# Designing a minibinder against a DUF4143 domain-containing protein

The target is a DUF4143 domain-containing protein from the TACK group.

Target sequence: MGVDIDVKTLINYIGYMKQAFLVYTLEIFSYSQRSRIVNPRKLYVIDVSFSNLFPETLDIGRKIENLVFIELLRRNSPFTDISYYRTKDREEVDFLVRERGYVKDLIEVTYEVQQSHAKKMFKALNELKIKRGTIITWAEEDVIDIKDKCIEVVPLWKWLLKPSARDESIE

Starting minibinder: SRRERRRRRRLFRRVLRIIERTPLTDEEVIELLEMVEEMDNADAAEAFLNLLEEAQKHGLDVIEVARRA

Folding the sequences together gives this model.
Amino acid sequence: MGVDIDVKTLINYIGYMKQAFLVYTLEIFSYSQRSRIVNPRKLYVIDVSFSNLFPETLDIGRKIENLVFIELLRRNSPFTDISYYRTKDREEVDFLVRERGYVKDLIEVTYEVQQSHAKKMFKALNELKIKRGTIITWAEEDVIDIKDKCIEVVPLWKWLLKPSARDESIE
Amino acid sequence: SRRERRRRRRLFRRVLRIIERTPLTDEEVIELLEMVEEMDNADAAEAFLNLLEEAQKHGLDVIEVARRA
Repeated sequence: MGVDIDVKTLINYIGYMKQAFLVYTLEIFSYSQRSRIVNPRKLYVIDVSFSNLFPETLDIGRKIENLVFIELLRRNSPFTDISYYRTKDREEVDFLVRERGYVKDLIEVTYEVQQSHAKKMFKALNELKIKRGTIITWAEEDVIDIKDKCIEVVPLWKWLLKPSARDESIE
Repeated sequence: SRRERRRRRRLFRRVLRIIERTPLTDEEVIELLEMVEEMDNADAAEAFLNLLEEAQKHGLDVIEVARRA
């Protein structure tokens, strides 16, 4: 439509901003290179203070998600792959973290947990054949068990303070 | 609203308890969660869960009761 920037123009702007180290893009999880190329990429700013460059990221939920992405980048290693995950019925989970090909964490970010978030996580955990996932929230702390799956609900402040394997390993 | 969100949270905990106490397949769990989620009226969702809890108490087939409700 005439109100949207066409795809070529948008790609050029994103490329320019990546060159200037202002933004990062996050690909879909797929073993298929074709799928990764043709599917939408999620855009994050390197510093949340730059969020005014992208007004659509001003709501609190999007800010929390972006802060989590920045922290995942800080924890990143050469063996770590970060992507978003899409279920078979096309629901998206914010972050899939894999290390050396093994799923390390599946993370959904929300201001407040609702049944729909837990259902989505349960579906994704089943599809990925893993037992544990994380929902990062503004302030809630809980554990949601559905059959053999365990979803840890962690407030942002607590998640940010958790030691990671990288922090304990200098290698 | 805050009151509505709290009520929905309590309803969610009730459905989780039903799932814990009923041998359901993964697909049946998803089906049940979708049924509850699609009930925009919290009163309807509560009546539905009352029915399922009663069915469970009496050893009836909970997912079959859910499908017929």

All structures here are predicted, and every change in binding is a computational model's judgment of those structures, with nothing measured.

## Helix 1 and the patch around the target's Ile144

The first variant changes the binder's arginine 9 to isoleucine, phenylalanine 12 to methionine and arginine 13 to glutamine, and the modelled interaction gets much weaker. In the starting design, which is the reference for now, Arg9 forms salt bridges with the target's Glu112 and Glu140, and Arg13 pairs with its Asp142. Between them, Phe12 rests on the target's Gln115, Ala118 and Ile144.

The variant has no reliable predicted pose. Removing positive charges beside an acidic patch and losing an aromatic ring could both hurt, but their effects cannot be separated.

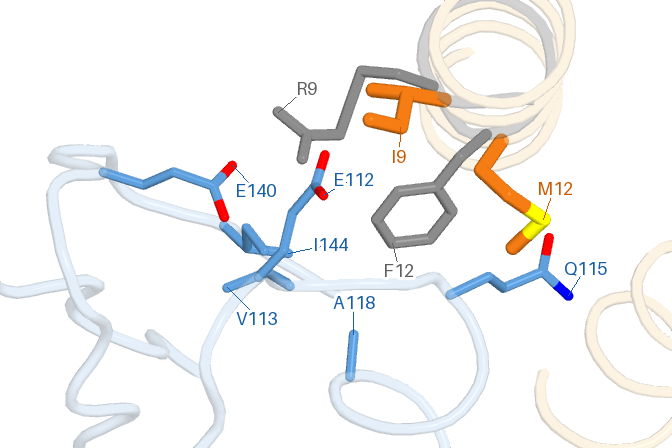
Phenylalanine 12 to methionine and arginine 9 to isoleucine, overlaid on the earlier pose near the target's Glu112, Gln115, Glu140 and Ile144, with old side chains gray, new ones orange and target residues blue. Here and below, any dashes link polar atoms that lie close in one sampled model; some don't hold up in repeat predictions, and the text doesn't count them.

Changing leucine 16 to tryptophan is predicted to be strongly deleterious. The binder's Leu16 lies against the target's Ile144 and Ile146, a natural match of aliphatic side chains. With tryptophan the model cannot place the binder convincingly, perhaps because the large, rigid indole does not fit where leucine does.

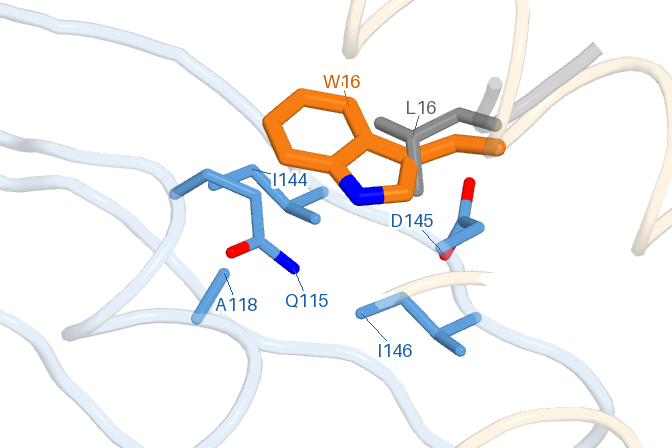
Leucine 16 to tryptophan, with the target's Ile144, Asp145 and Ile146.

With phenylalanine 12 to histidine alone, the design underperforms badly in silico, and its pose is again uncertain. Histidine keeps a flat ring but is smaller and much more polar. The target's Ala118 and Ile144 side chains offer its nitrogens no hydrogen-bond partners, so this spot probably needs a nonpolar group.

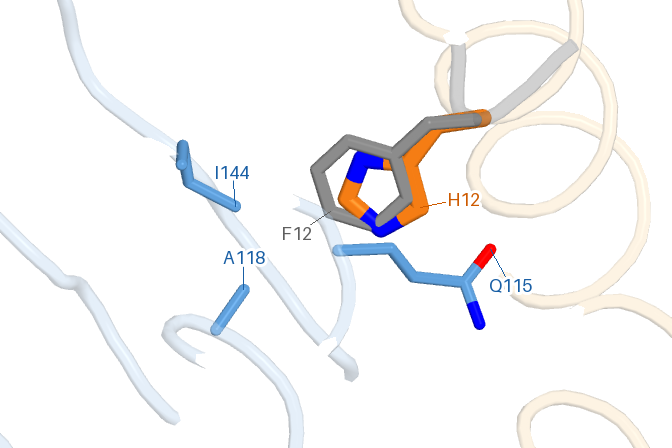
Phenylalanine 12 to histidine, with the target's Gln115, Ala118 and Ile144.

The combination of arginine 9 to lysine, arginine 13 to histidine and leucine 16 to valine is computed to be unfavorable. No dependable pose emerges, so any explanation rests on the old contacts. Lysine preserves the charge, but a mostly neutral histidine is a poor partner for the target's Asp142, and valine may fall short of its Ile144 and Ile146.

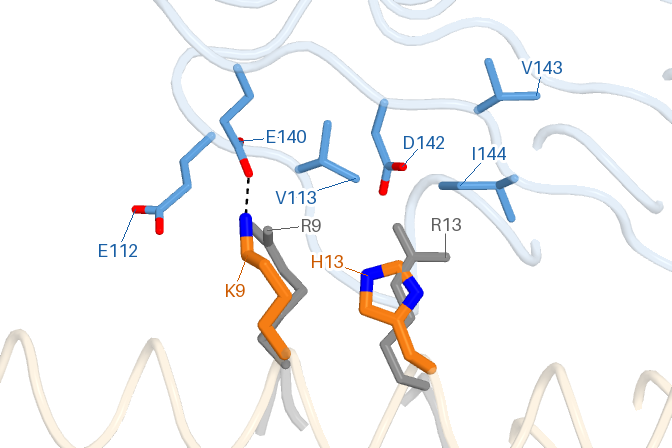
Arginine 9 to lysine and arginine 13 to histidine, with the target's Glu112, Glu140 and Asp142.

## Helix 2 and the face around the target's Lys119

The next variant combines phenylalanine 12 to tryptophan, glutamate 34 to aspartate and glutamate 37 to aspartate, and the modelled interaction gets weaker. Trp12 still touches the target's Gln115 and Ala118, but trades Ile144 for Ile146. On helix 2, Glu34 originally pairs with the target's Lys123, while Glu37 pairs with Lys119 and leans on Ser116.

Both aspartates now pair with Lys119, giving up Lys123 and Ser116. The shorter reach of the acids or the shifted ring could account for the loss.

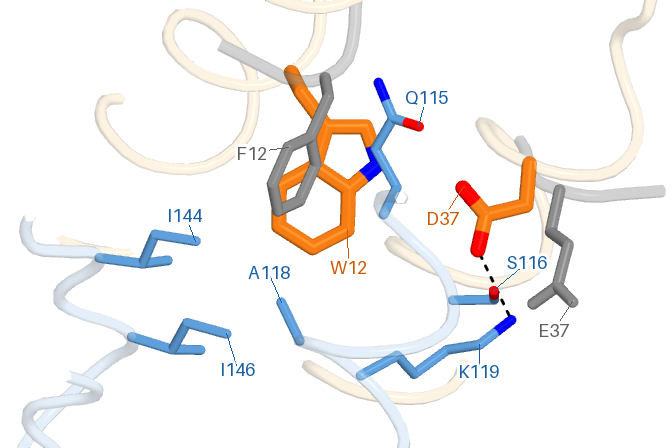
Phenylalanine 12 to tryptophan and glutamate 37 to aspartate, with the target's Gln115, Ser116, Ala118, Lys119, Ile144 and Ile146.

Replacing isoleucine 19 with tyrosine, leucine 33 with phenylalanine and glutamate 34 with tryptophan gives a design that underperforms in silico. The binder also adopts a different pose. Tyr19 grazes the target's Trp138, Phe33 meets Leu160, and Trp34 settles among Val45, Val48, Ile70 and their neighbors, hydrogen bonding to the backbone of Ile46.

The added aromatic surface may attract the binder to another patch. Because the whole pose changes, this says little about any one replacement at the original site.

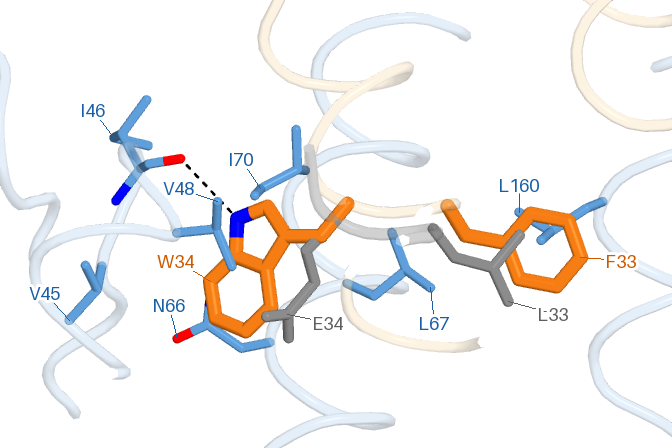
Glutamate 34 to tryptophan and leucine 33 to phenylalanine, with the old binder overlaid on the new pose near the target's Val45, Ile46, Val48, Ile70 and Leu160.

On its own, leucine 33 to phenylalanine is predicted to be beneficial, and this variant becomes the reference. The binder's Leu33 packs against the target's Gln115 and Lys119 and makes a backbone hydrogen bond with Gln115. Phe33 keeps all of this and also reaches Ile146, so the ring seems to fill available space and extend the hydrophobic contact.

Nearby, the binder's Glu37 gains packing against Lys119. Its Asp26 and Glu34 no longer sit close to the like charges of the target's Asp148 and Asp89, which may help too, although Asp26 loses touch with Asn126.

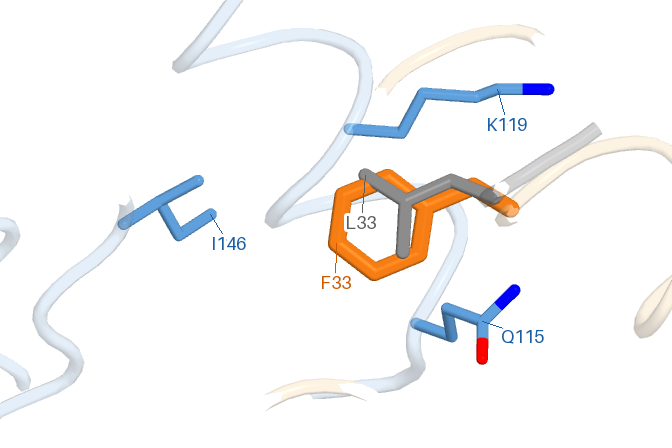
Leucine 33 to phenylalanine, with the target's Gln115, Lys119 and Ile146.

The modelled interaction weakens when aspartate 26 changes to glutamate. At the start of helix 2, Asp26 rests on the target's Phe122 and forms a salt bridge with Lys147. Glu26 keeps Phe122 and adds Asn126, but loses the salt bridge and approaches the target's Asp148. The extra methylene apparently carries the charge away from its partner and toward another acid.

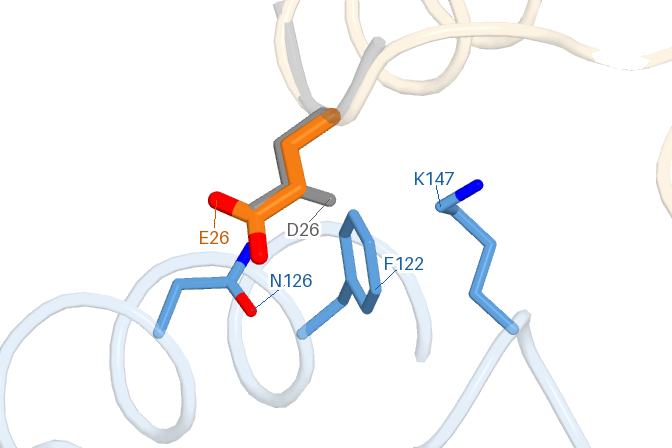
Aspartate 26 to glutamate, with the target's Phe122, Asn126 and Lys147.

Together, arginine 5 to glutamine, valine 15 to leucine and phenylalanine 33 to histidine are computed to be highly unfavorable. In the reference, Arg5 pairs with the target's Glu112, Val15 only brushes Gln115, and Phe33 reaches Ile146. The variant cannot be placed with confidence. Losing a charge and making the ring at 33 polar are both plausible causes, though neither is isolated.

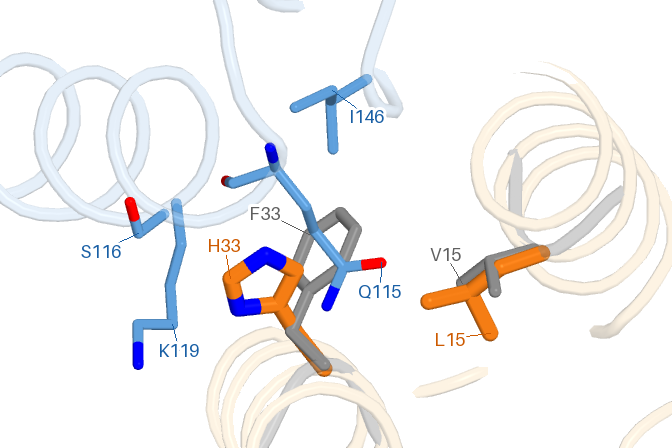
Phenylalanine 33 to histidine and valine 15 to leucine, overlaid on the earlier pose near the target's Gln115, Lys119 and Ile146.

By itself, glutamate 34 to aspartate is predicted to be neutral and is not carried forward. Glu34 lies along the target's Lys119 and pairs with Lys123, whereas Asp34 pairs with Lys119. The binder's Arg9 also picks up the target's Asp142.

With neighboring lysines on offer, either acid seems able to find a partner. This suggests that the earlier variant containing Asp34 suffers more from Trp12 or Asp37, although the background differs.

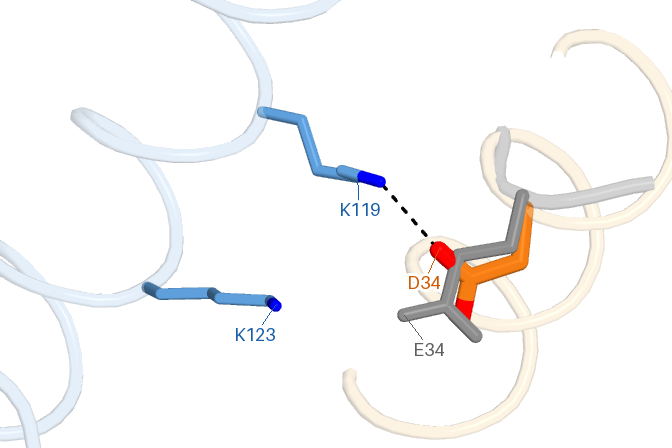
Glutamate 34 to aspartate, with the target's Lys119 and Lys123.

## The polar edges of the interface

Isoleucine 19 to glutamine underperforms the reference in silico. Ile19, on helix 1, makes only glancing contact with the target's Lys147. Gln19 packs against Ile146 and hydrogen bonds to the backbone of Asp145 and Lys147, so the contacts do not explain the loss. One possibility is that the new bonds fail to repay the cost of stripping water from the amide.

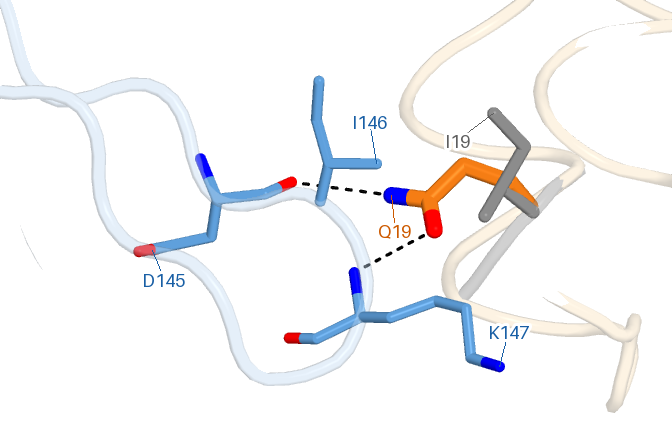
Isoleucine 19 to glutamine, with the target's Asp145, Ile146 and Lys147.

Changing arginine 9 to leucine leaves the modelled interaction essentially unchanged, and the reference stays. Arg9 pairs with the target's Glu140, while Leu9 has no persistent partner. However, the binder's Arg5, a helical turn away, takes over Glu140 and hydrogen bonds to the backbone of Val113. That compensation probably explains why the charge at 9 can be spared here.

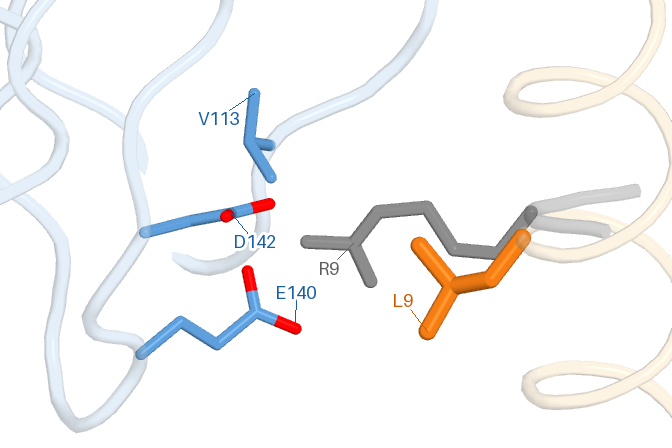
Arginine 9 to leucine, with the target's Val113, Glu140 and Asp142.

A variant with arginine 9 to alanine, aspartate 26 to alanine and glutamate 37 to arginine is predicted to be severely deleterious, and has no trustworthy pose. It removes the side chains that pair with the target's Glu140, Lys147 and Lys119, and puts a positive charge where the reference faces Lys119. Since position 9 tolerates leucine, the helix 2 replacements are the likelier causes.

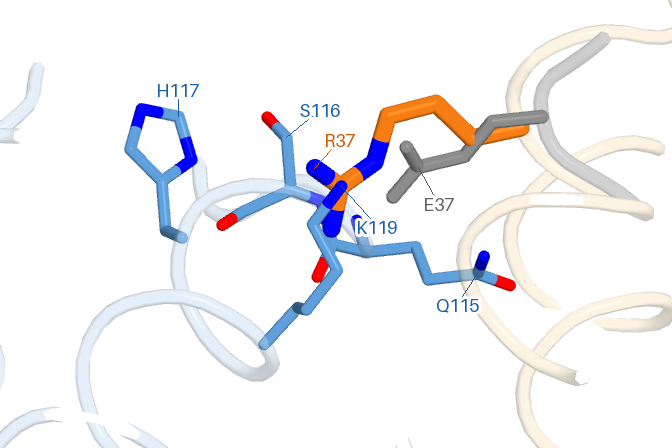
Glutamate 37 to arginine, overlaid on the earlier pose near the target's Gln115, Ser116 and Lys119.

With aspartate 26 to tyrosine, the modelled interaction becomes far weaker. Tyr26 lies against the target's Phe122 and Asn126, but has no negative charge for Lys147. As with glutamate, the added contact comes with the loss of that salt bridge, which suggests that a well-placed carboxylate matters more here than surface area.

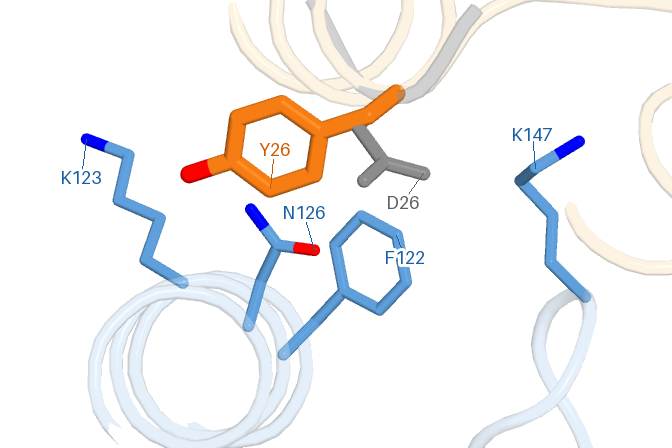
Aspartate 26 to tyrosine, with the target's Phe122, Asn126 and Lys147.

Glutamate 37 to asparagine is also computed to be very unfavorable. In the reference, Glu37 hydrogen bonds to the target's Gln115, packs against Ser116 and Lys119, and forms a salt bridge with Lys119. The shorter, neutral Asn37 merely skims Gln115 and Ser116. Both reach and charge probably matter, consistent with the variants containing aspartate or arginine here.

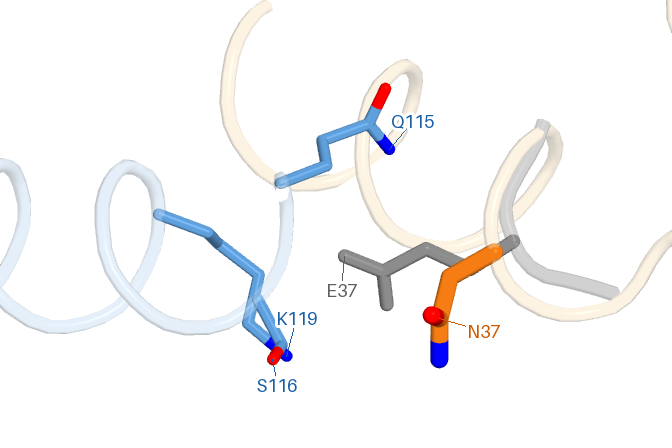
Glutamate 37 to asparagine, with the target's Gln115, Ser116 and Lys119.

## Helix 3, the preceding loop and helix 1

Glutamate 54 to aspartate outperforms the reference in silico and takes its place. Neither side chain at this helix 3 position makes lasting contact with the target, so the interface contacts offer no explanation. An indirect effect on the binder's own structure is possible, but unproven.

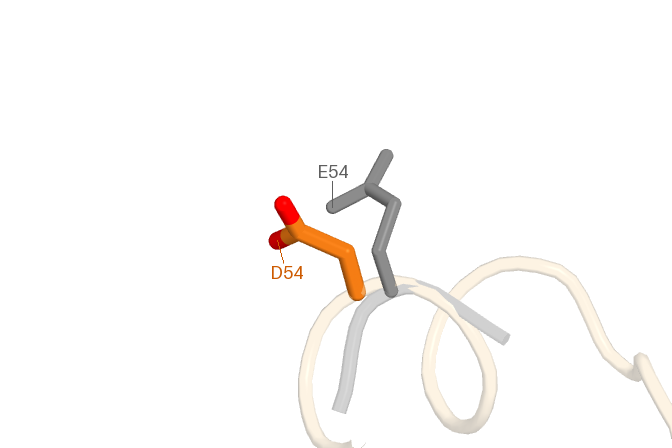
Glutamate 54 to aspartate, with no target residue near enough to be drawn.

The modelled interaction gets stronger with arginine 9 to lysine, glutamate 20 to glutamine and asparagine 41 to aspartate, and all three are carried forward. In the preceding reference, Arg9 pairs with the target's Glu140 and Asp142. Lys9 pairs with Glu112 and Glu140 and hydrogen bonds to the backbone of Val113, so its compact ammonium group may suit this acidic corner.

The binder's positions 20, on helix 1, and 41, in a loop, have no sustained target contact before or after. Lys9 provides the visible change, but cannot be credited alone.

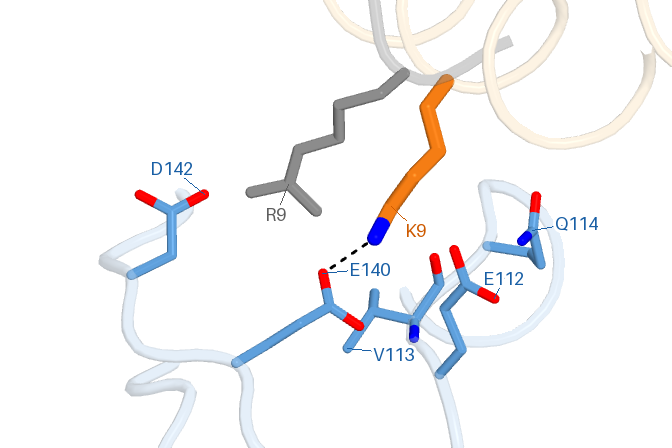
Arginine 9 to lysine, with the target's Glu112, Val113, Glu140 and Asp142.

Leucine 16 to phenylalanine underperforms by a wide margin in silico. Phe16 keeps leucine's contacts with the target's Ile144 and Ile146 and adds Ala118. Meanwhile, the binder's Phe12 loses Ile144 and gains Gln114. The new ring appears to crowd its neighbor out of position, which fits the result with tryptophan at 16.

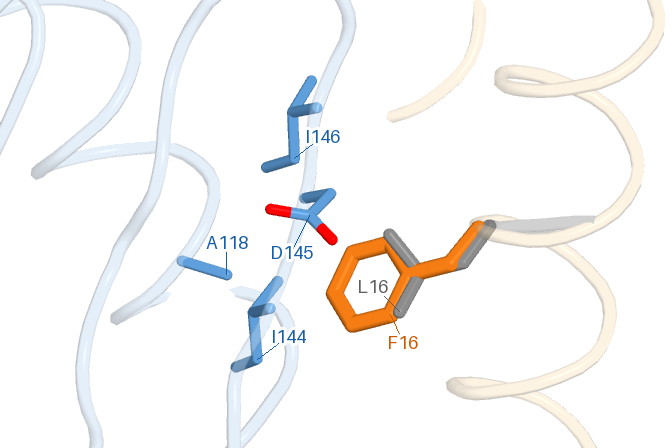
Leucine 16 to phenylalanine, with the target's Ala118, Ile144 and Ile146.

## The complete interface

The best design overall carries arginine 9 to lysine, glutamate 20 to glutamine, leucine 33 to phenylalanine, asparagine 41 to aspartate and glutamate 54 to aspartate. It far outperforms the starting design in silico, and its interface is predicted with confidence.

Final minibinder: SRRERRRRKRLFRRVLRIIQRTPLTDEEVIELFEMVEEMDDADAAEAFLNLLEDAQKHGLDVIEVARRA

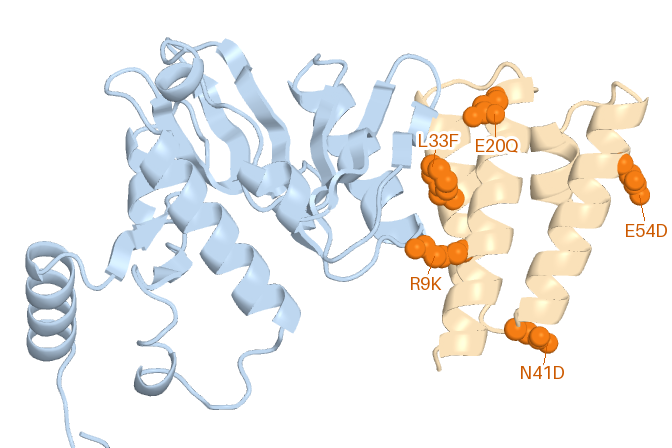
The whole final complex, with the target pale blue, the binder pale orange and side chains that differ from the start as orange spheres.

## What this target wants from a binder

The predictions favor a closely fitted hydrophobic center. The binder's Phe12 and Leu16 cover the target's Ala118, Ile144 and Ile146, and Phe33 reaches Ile146 from helix 2. Val29 and Ile30 pack against the target's Phe122, and the loop residue Leu24 makes a backbone hydrogen bond with Lys147, though these positions are never varied.

Around that center, the model prefers complementary charges. On helix 1, Arg5, Lys9 and Arg13 face the target's Glu112, Glu140 and Asp142, with some freedom at position 9. On helix 2, it favors a short aspartate at 26 for the target's Lys147 and a longer glutamate at 37 for Lys119, while either acid serves at 34.

The predictions argue against aromatic bulk at binder position 16, a polar ring at 12, glutamine at 19, and replacements that break the salt bridges at 26 or 37. Additional contacts are not enough by themselves, especially when they displace a neighbor or cost a well-placed charge pair.